# A nanobody against a Clostridium molybdenum cofactor guanylyltransferase

The target was a probable molybdenum cofactor guanylyltransferase from Clostridium, or possibly one domain of it. Its site comprised an exposed strand, a neighbouring loop and part of a helix. None of these binders was made or assayed, so every structure and outcome is a computed prediction.

Target sequence: MIKCSAIILAGGKSSRMNYNPKGLLKFKDKKFIDREIEALKDFSEIIISSNDERIDNEYKSFHIIKDIIKDIGPMGGFYSCLNEIKEEKSIIVSCDMPFLNRDILNKLGSINFEEDCLIPLVNGEIEPFCGVYKKKILKDIRKTIDDGNYSLRRFIKTLNVKFICIEDNNNFININTVEDYNNLLKEDK

Starting nanobody: QVQLVESGGGSVQAGGSLRLSCVASGDTVSRYIMGWFRQAPGKEREGVAALLPGSGITYYADSVKGRFTVSLDNAKNTVYLQMNSLKPEDTALYYCAAANEFSSRGFPILYFDYWGQGTQVTVSA

Computed backbone of the complex, before any changes:
């Protein structure tokens, strides 16, 4: 058991997915959120950020947390869930990346670091929605929200960050739009 | 494996400018965290600047902040260090380096596995 919490950001309806929660989308008869739950099974706990009753009903056996501060995007779910973790740190993942690899996630969750967060550089690009964050940053998150900044990318620039380069073999594919999903389904013959 | 070659060093009067180049071969700079380090005679090697090429995020030592700028030309696989308002204490051998890890808490030299041979910068009073 890895001494790291895990947060799945399954929150909010997306207009780009015709109001359907991305976590309930399927590929090869498996929901995106189920894929991420399986990939995170070695973590000490899994918390689900959700404001959608369909997620709540289907995953009611999990610790589901609603946004304390509403209508600020993924930062809201991040803040509310990080406040509730039992470990000193948590990985966060979004449902946009259904193919995240268990070995990569276990590696990230197992790295010891003194910084505020550990952020992967996936083929040279930062991926904050697959990063490990210390619980101690809660006051910093609240401050950036109070200052009107709801961008996780901008927020991490204010922190002490450990970066680690990852060469990706299609584990970090993002499904952001209806077209992305339709293209994925064409490959699911 | 990436190979790094620095150029552009030279002698300049205080207040002057120089632009250093680091040409990479054998791999693309965008796969690494790129750093500039310097070593004055009798002193330890110290971090100067770092660049995360894919994201464009940069870090600078306090001693050069506002005077030095690190930048990238992906087409030439080259990282630059623009040095303005040079001071005699900037005199050093300047190294380009590449790493697979980095900490924004400073310039942990031990993370950098690939190094150039250096280019000399000399700043006269």
């Amino acid at each position: 058991m890895i001494k790291c919490s895990a947060i799945i950001l399954a929150g909010g309806k997306s207009s780009r997915m015709n109001y359907n929660p991305k976590g309930l989308l399927k590929f090869k008869d498996k929901k995106f959120i189920d894929r991420e739950i399986e990939a995170l099974k070695d973590f000490s706990e899994i918390i689900i950020s959700s404001n959608d009753e369909r997620i709540d009903n289907e995953y009611k056996s999990f610790h589901i947390i609603k946004d304390i501060i509403k209508d600020i995007g993924p930062m809201g779910g991040f803040y509310s869930c990080l406040n509730e973790i039992k470990e000193e740190k948590s990985i966060i993942v979004s449902c946009d990346m259904p193919f995240l690899n268990r070995d990569i996630l276990n590696k990230l969750g197992s790295i010891n670091f003194e910084e505020d967060c550990l952020i992967p550089l996936v083929n040279g690009e930062i991926e904050p929605f697959c990063g490990v964050y210390k619980k101690k940053i809660l006051k910093d998150i609240r401050k950036t929200i109070d200052d009107g900044n709801y961008s996780l990318r901008r927020f991490i620039k204010t922190l002490n960050v450990k970066f680690i380069c990852i060469e990706d073999n299609n584990n970090f594919i993002n499904i952001n739009t209806v077209e992305d999903y339709n293209n994925l389904l064409k490959e699911d013959k | 494996q990436v190979q790094l070659v620095e150029s552009g060093g030279g002698s300049v009067q205080a207040g002057g400018s120089l632009r250093l180049s680091c040409v990479a071969s054998g791999d693309t700079v965008s796969r690494y965290i790129m750093g500039w380090f310097r070593q004055a005679p009798g002193k330890e090697r110290e971090g100067v600047a770092a660049l995360l090429p894919g994201s464009g995020i940069t870090y600078y030592a306090d001693s050069v902040k506002g005077r030095f700028t690190v930048s990238l030309d992906n087409a030439k696989n080259t990282v630059y260090l623009q040095m303005n308002s040079l001071k005699p204490e900037d005199t050093a051998l300047y190294y380009c380096a590449a790493a697979n890890e980095f900490s924004s808490r400073g310039f942990p030299i031990l993370y950098f596995d690939y190094w150039g041979q250096g280019t000399q910068v000399t700043v006269s009073a």

Numbering is sequential along each chain, with no antibody scheme applied. The starting design, which served as the first lead, paired its CDR3 backbone with target V161, F163 and C165. CDR2 reached the target loop at G124, and binder I33, L52 and Y59 lay against a hydrophobic patch of target L121, F163 and C165.

## CDR3 and its neighbours

The first mutant, E to I at position 101 with S to L at position 103, showed no appreciable change in predicted affinity and was not kept. These CDR3 residues had formed a salt bridge with target K162 and a hydrogen bond with target E115. Both replacements packed against K162, and the leucine also against E115. Nonpolar contact with these long side chains may have offset the lost polar bonds.

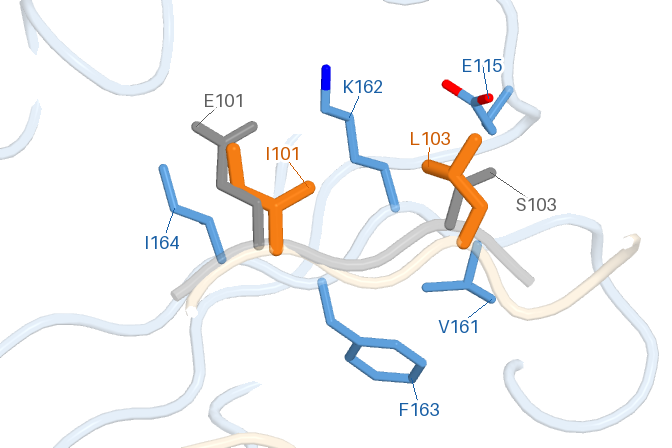
Binder I101 and L103 near target E115 and K162, with old side chains in gray, new ones in orange and target residues in blue. Throughout, dashed lines are the polar contacts of just the one model drawn; the text goes by what most predictions agree on, which may be fewer bonds.

After S to L at position 30 and D to A at position 113, the model gave a gain in affinity, and this mutant became the current lead. In CDR1, the leucine only grazed target N123 and G124, as the serine had. Position 113 in CDR3 made no lasting contact either way, so the contacts did not explain the gain.

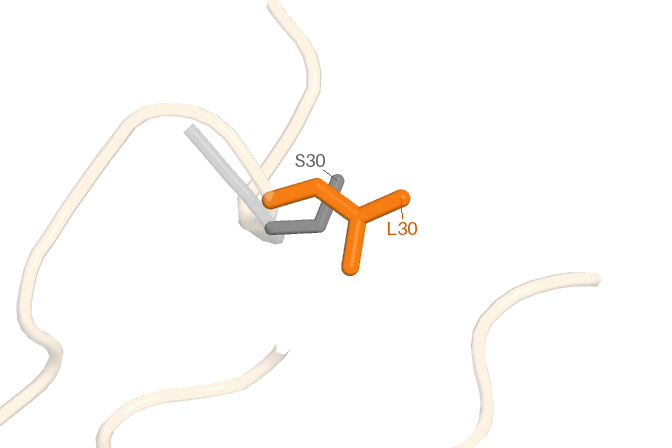
S to L at binder position 30, with no target residue near enough to draw.

According to the structural model, G to M at position 54 with F to L at position 102 decreased binding. Binder L102 kept the backbone hydrogen bond to target F163. In CDR2, M54 packed against target G124 and E125 but lost the glycine's backbone bond to G124. Glycine allows backbone angles that other residues resist, which may have mattered here.

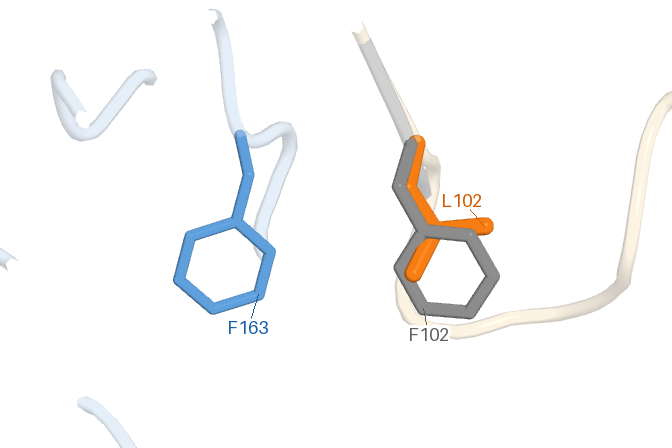
F to L at binder position 102, beside target F163.

Swapping in Y to I at position 59 and S to M at position 103 left a much weaker predicted binder. The shorter I59 no longer reached target F163, and M103 traded the hydrogen bond to target E115 for packing. Binder I57 and R105 also lost packing contacts. Losing the contact between aromatic rings was a plausible cause, though it was not isolated.

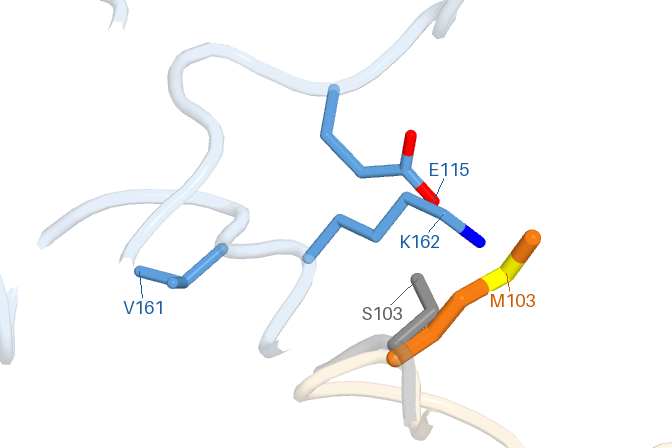
S to M at binder position 103, among target E115, V161 and K162.

The mutant with R to N at position 31 and S to Y at position 103 showed sharply reduced predicted binding. No reliable complex emerged, so its contacts could not be read. Asparagine lacked the charge for binder R31's salt bridge with target E167, and tyrosine may have been too bulky beside target E115.

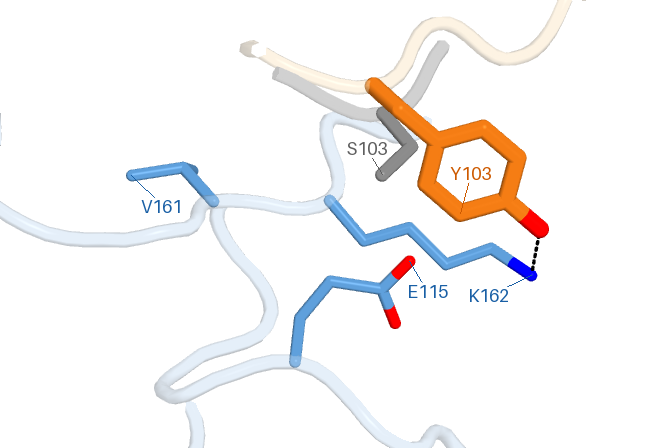
S to Y at binder position 103, near target E115, V161 and K162.

## The CDR2 turn and the paired strand

P to T at position 53 with S to D at position 55 gave a gain in computed affinity and became the current lead. Binder T53 brushed target G124, where the proline had made no stable contact. D55 kept the backbone bond to G124, packed against target E125 and added a hydrogen bond to the backbone of target I126. A carboxylate is a good acceptor for a backbone NH, which may have outweighed the nearby negative charge of E125.

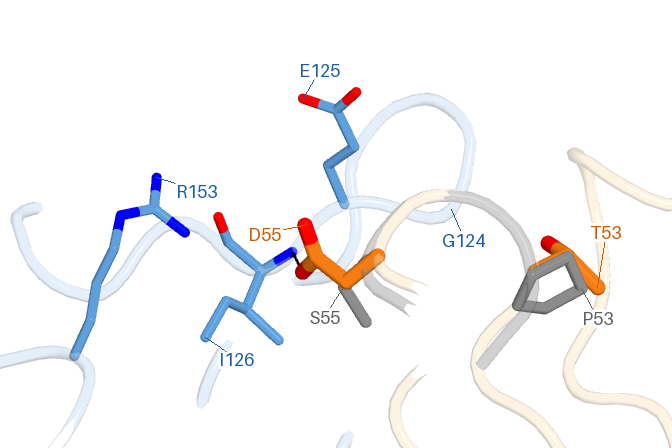
Binder T53 and D55 facing target G124, E125, I126 and R153.

After N to K at position 100, S to V at position 103 and S to P at position 104, predicted affinity fell far below the current lead's. The model could not place this mutant with confidence. Binder N100 had paired with the backbone of target C165, S103 had bonded to E115, and S104 had paired with V161. Proline has no backbone NH to donate, making position 104 a likely suspect.

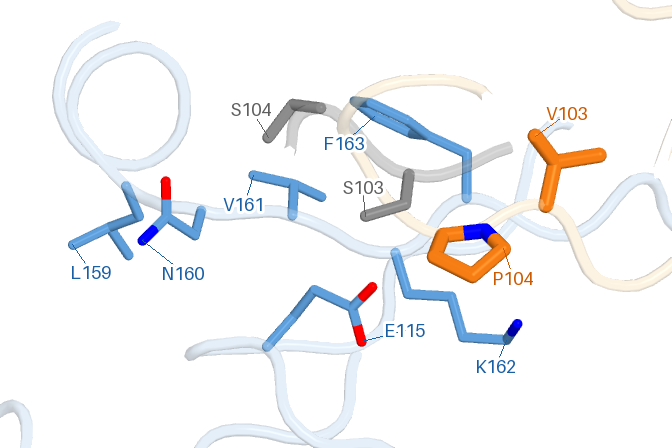
Binder V103 and P104, overlaid on the lead's pose near target E115 and L159 to F163.

In the model, D to T at position 55 with F to Q at position 102 greatly decreased binding, and the pose was again uncertain. Both original residues had made backbone bonds, to target G124 and F163 respectively. Threonine removed the carboxylate near target I126, and glutamine replaced a hydrophobic ring in the paired strand. Either could have been responsible.

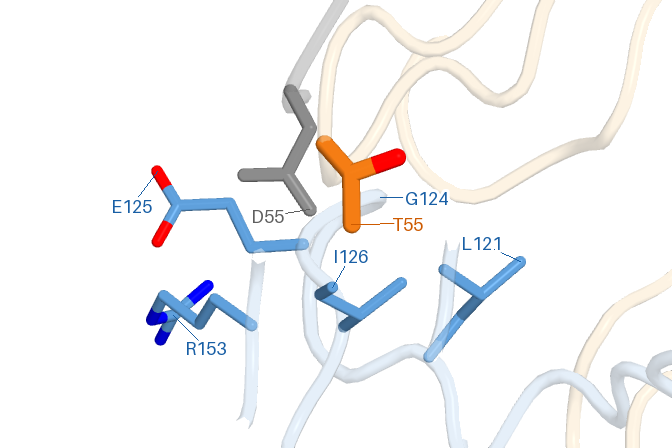
T at binder position 55, overlaid on the lead's pose near target G124 to I126 and R153.

Swapping in T to P at position 58, N to K at position 100 and S to V at position 103 produced a stronger predicted binder, which became the current lead. Position 58 stayed clear of the target, and K100 preserved the backbone bond to target C165. V103 gave up the hydrogen bond to target E115 and packed against E115 and K162, plausibly helped by valine's preference for strands. Binder S104 added contacts with target L159 and V161, and L30 now packed against N123, while I57, R105 and Y111 each lost contact with a target residue. K100 and V103 had also appeared alongside P104, so this result sharpened the suspicion of that proline.

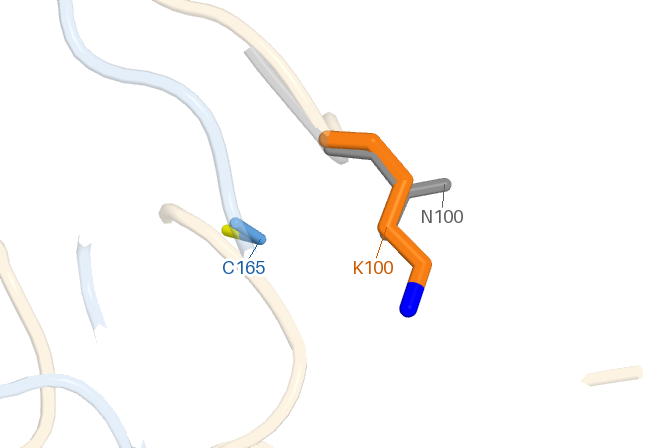
N to K at binder position 100, beside target C165.

## Along the strand from V161 to F163

The mutant with T to S at position 28, L to I at position 52 and S to P at position 104 showed greatly reduced predicted binding, with no dependable pose. Binder T28 had stood apart from the target, whereas L52 had packed against target L121 and F163. S104 had bonded to the backbones of target L159 and V161, a network that proline, lacking both hydroxyl and NH, could not fully reproduce.

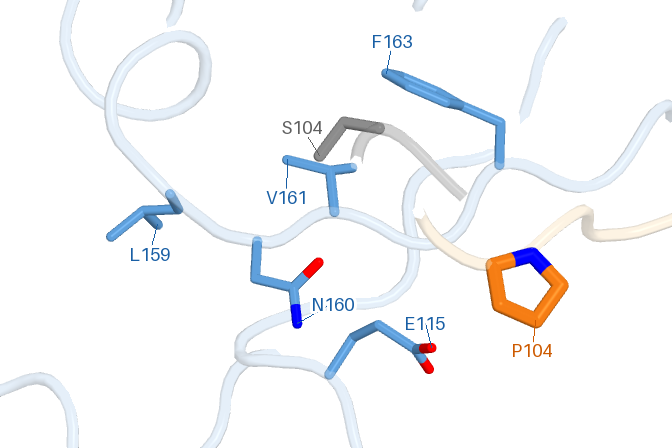
P at binder position 104, overlaid on the lead's pose near target L159 to V161.

S to P at position 104, I to F at position 109 and L to K at position 110 brought a large loss in computed affinity. This complex was also unresolved. Binder I109 and L110 had made no persistent target contact, leaving the bonds of S104 as the likeliest casualty, although CDR3 might also have changed shape.

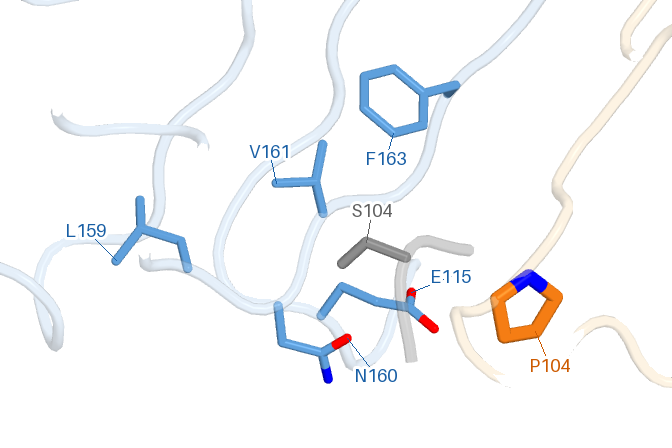
P at binder position 104, superimposed on the lead's pose beside target N160, V161 and F163.

After L to I at position 30, E to Q at position 101 and F to W at position 102, predicted affinity dropped steeply. Binder I30 retained the leucine's contacts with target N123 and G124. W102 kept its backbone bond to target F163 and added packing there. Q101 packed against target I164 but reduced the K162 salt bridge to a hydrogen bond. Since the earlier I101 mutant had lost that bridge without a net penalty, the contacts did not readily explain so large a drop.

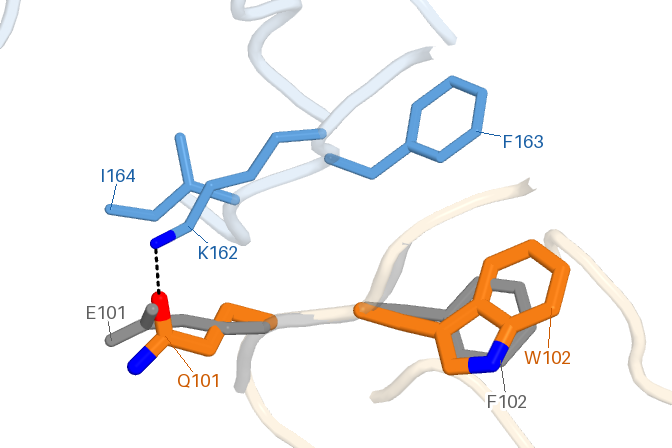
Binder Q101 and W102 against target K162, F163 and I164.

According to the model, T to Y at position 53 with Y to A at position 59 severely decreased binding. Binder A59 lost the contact with target F163, as isoleucine had. Y53 pressed against target G124, while binder D55 lost its contacts with G124, E125 and I126, suggesting that the large ring displaced the turn. A regained salt bridge between binder R31 and target E167 did not compensate.

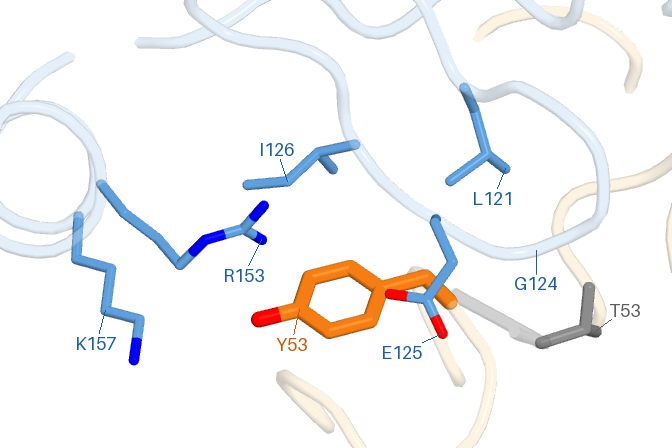
T to Y at binder position 53, near target L121, G124 to I126, R153 and K157.

Swapping in I to V at position 33, S to P at position 104 and L to K at position 110 gave a far weaker predicted binder. The smaller V33 scarcely reached target L121 and C165, and K110 remained out of contact. P104 lost the serine's hydrogen bonds, and the strand pairing slipped. Binder E101 replaced K100 opposite target C165 and lost its K162 salt bridge, while F102 lost its backbone bond to F163. This fitted the idea that position 104 helps hold the strand in register.

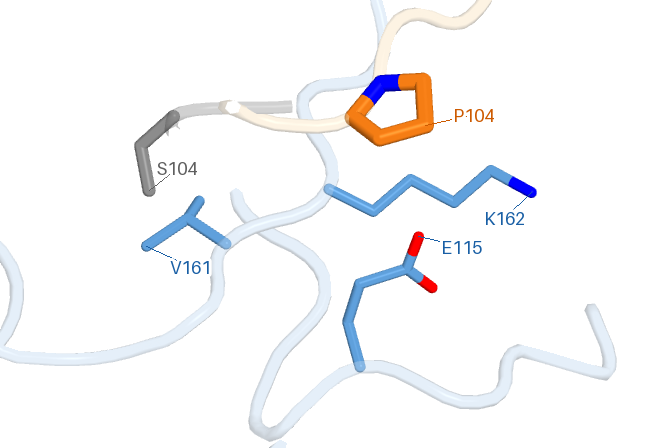
S to P at binder position 104 near target E115, V161 and K162, with the lead overlaid on the mutant's pose.

The mutant with I to V at position 33, S to P at position 104 and I to F at position 109 showed much poorer predicted binding and had no trustworthy pose. It shortened a side chain on the target's hydrophobic patch and again removed the donors facing target L159 and V161. Every mutant containing P104 had fared badly, although none carried it alone.

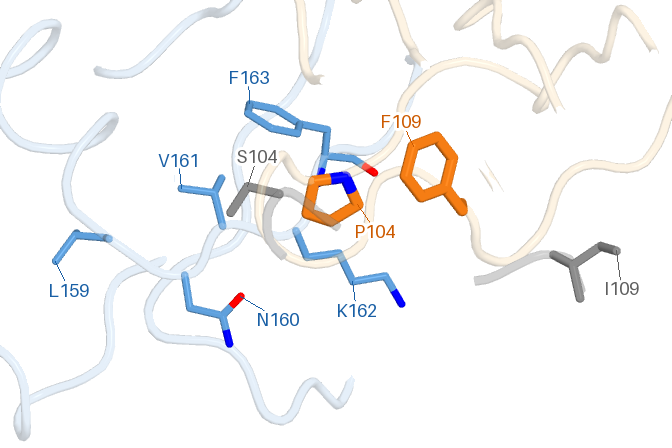
Binder P104 and F109, overlaid on the lead's pose near target L159 to F163.

## The loop around G124

L to G at position 30, D to S at position 55 and S to T at position 104 gave a loss in computed affinity. Binder G30 gave up the packing on target N123 and the backbone bond to G124. S55 bonded to target G124, E125 and I126 but lacked the salt bridge that D55 had by now formed with target R153. T104 kept the bonds to target V161, lost the one to L159 and added packing on F163. Several small losses may have accumulated.

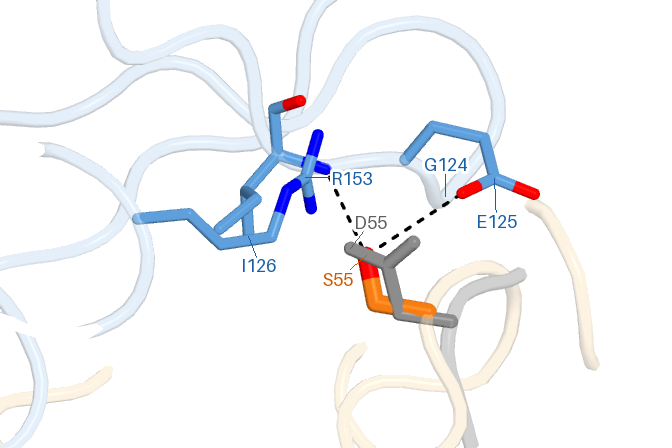
D to S at binder position 55, near target G124, E125, I126 and R153.

After G to F at position 54 and D to S at position 55, predicted affinity lay far below the current lead's. Like methionine, binder F54 packed against target G124 at the expense of the backbone bond. S55 kept only its own bond to G124, losing E125, I126 and R153, and binder L30 came away from target N123. Serine had retained more contacts beside G54, which suggested that the phenylalanine distorted the turn.

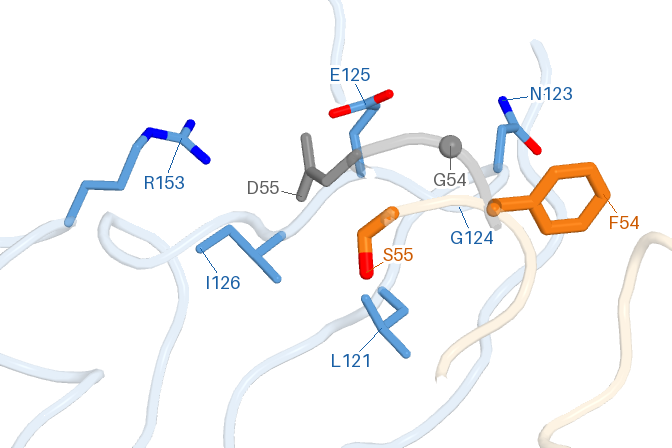
Binder F54 and S55 facing target N123 to I126 and R153.

## The final design and what the target favors

The best design was the lead carrying L30, T53, D55, P58, K100, V103 and A113. Its predicted binding was far better than the starting nanobody's, and its interface was modelled with confidence.

Final nanobody: QVQLVESGGGSVQAGGSLRLSCVASGDTVLRYIMGWFRQAPGKEREGVAALLTGDGIPYYADSVKGRFTVSLDNAKNTVYLQMNSLKPEDTALYYCAAAKEFVSRGFPILYFAYWGQGTQVTVSA

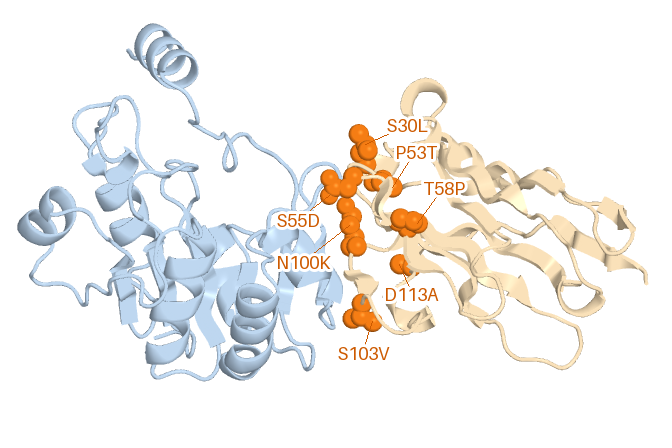
The final complex, with the target in pale blue, the binder in pale orange and side chains that differ from the start as orange spheres.

Because substitutions came in groups, the preferences at individual positions remain inferences. The predictions favored intact backbone pairing of binder positions 100, 102 and 104 with target C165, F163 and V161. That strand did best with phenylalanine at 102, a compact hydrophobic residue at 103 and serine at 104, with E101 facing target K162. The target's hydrophobic patch was best covered by binder I33, L52 and an aromatic residue at 59. At the G124 loop, the predictions favored leucine at binder position 30, a small residue at 53, glycine at 54 and aspartate at 55, within reach of target I126 and R153.

They argued against proline at binder position 104, bulky side chains at 53 or 54, and shortening the side chain at 59. Extra packing that came at the cost of a backbone hydrogen bond was consistently a poor trade in these models.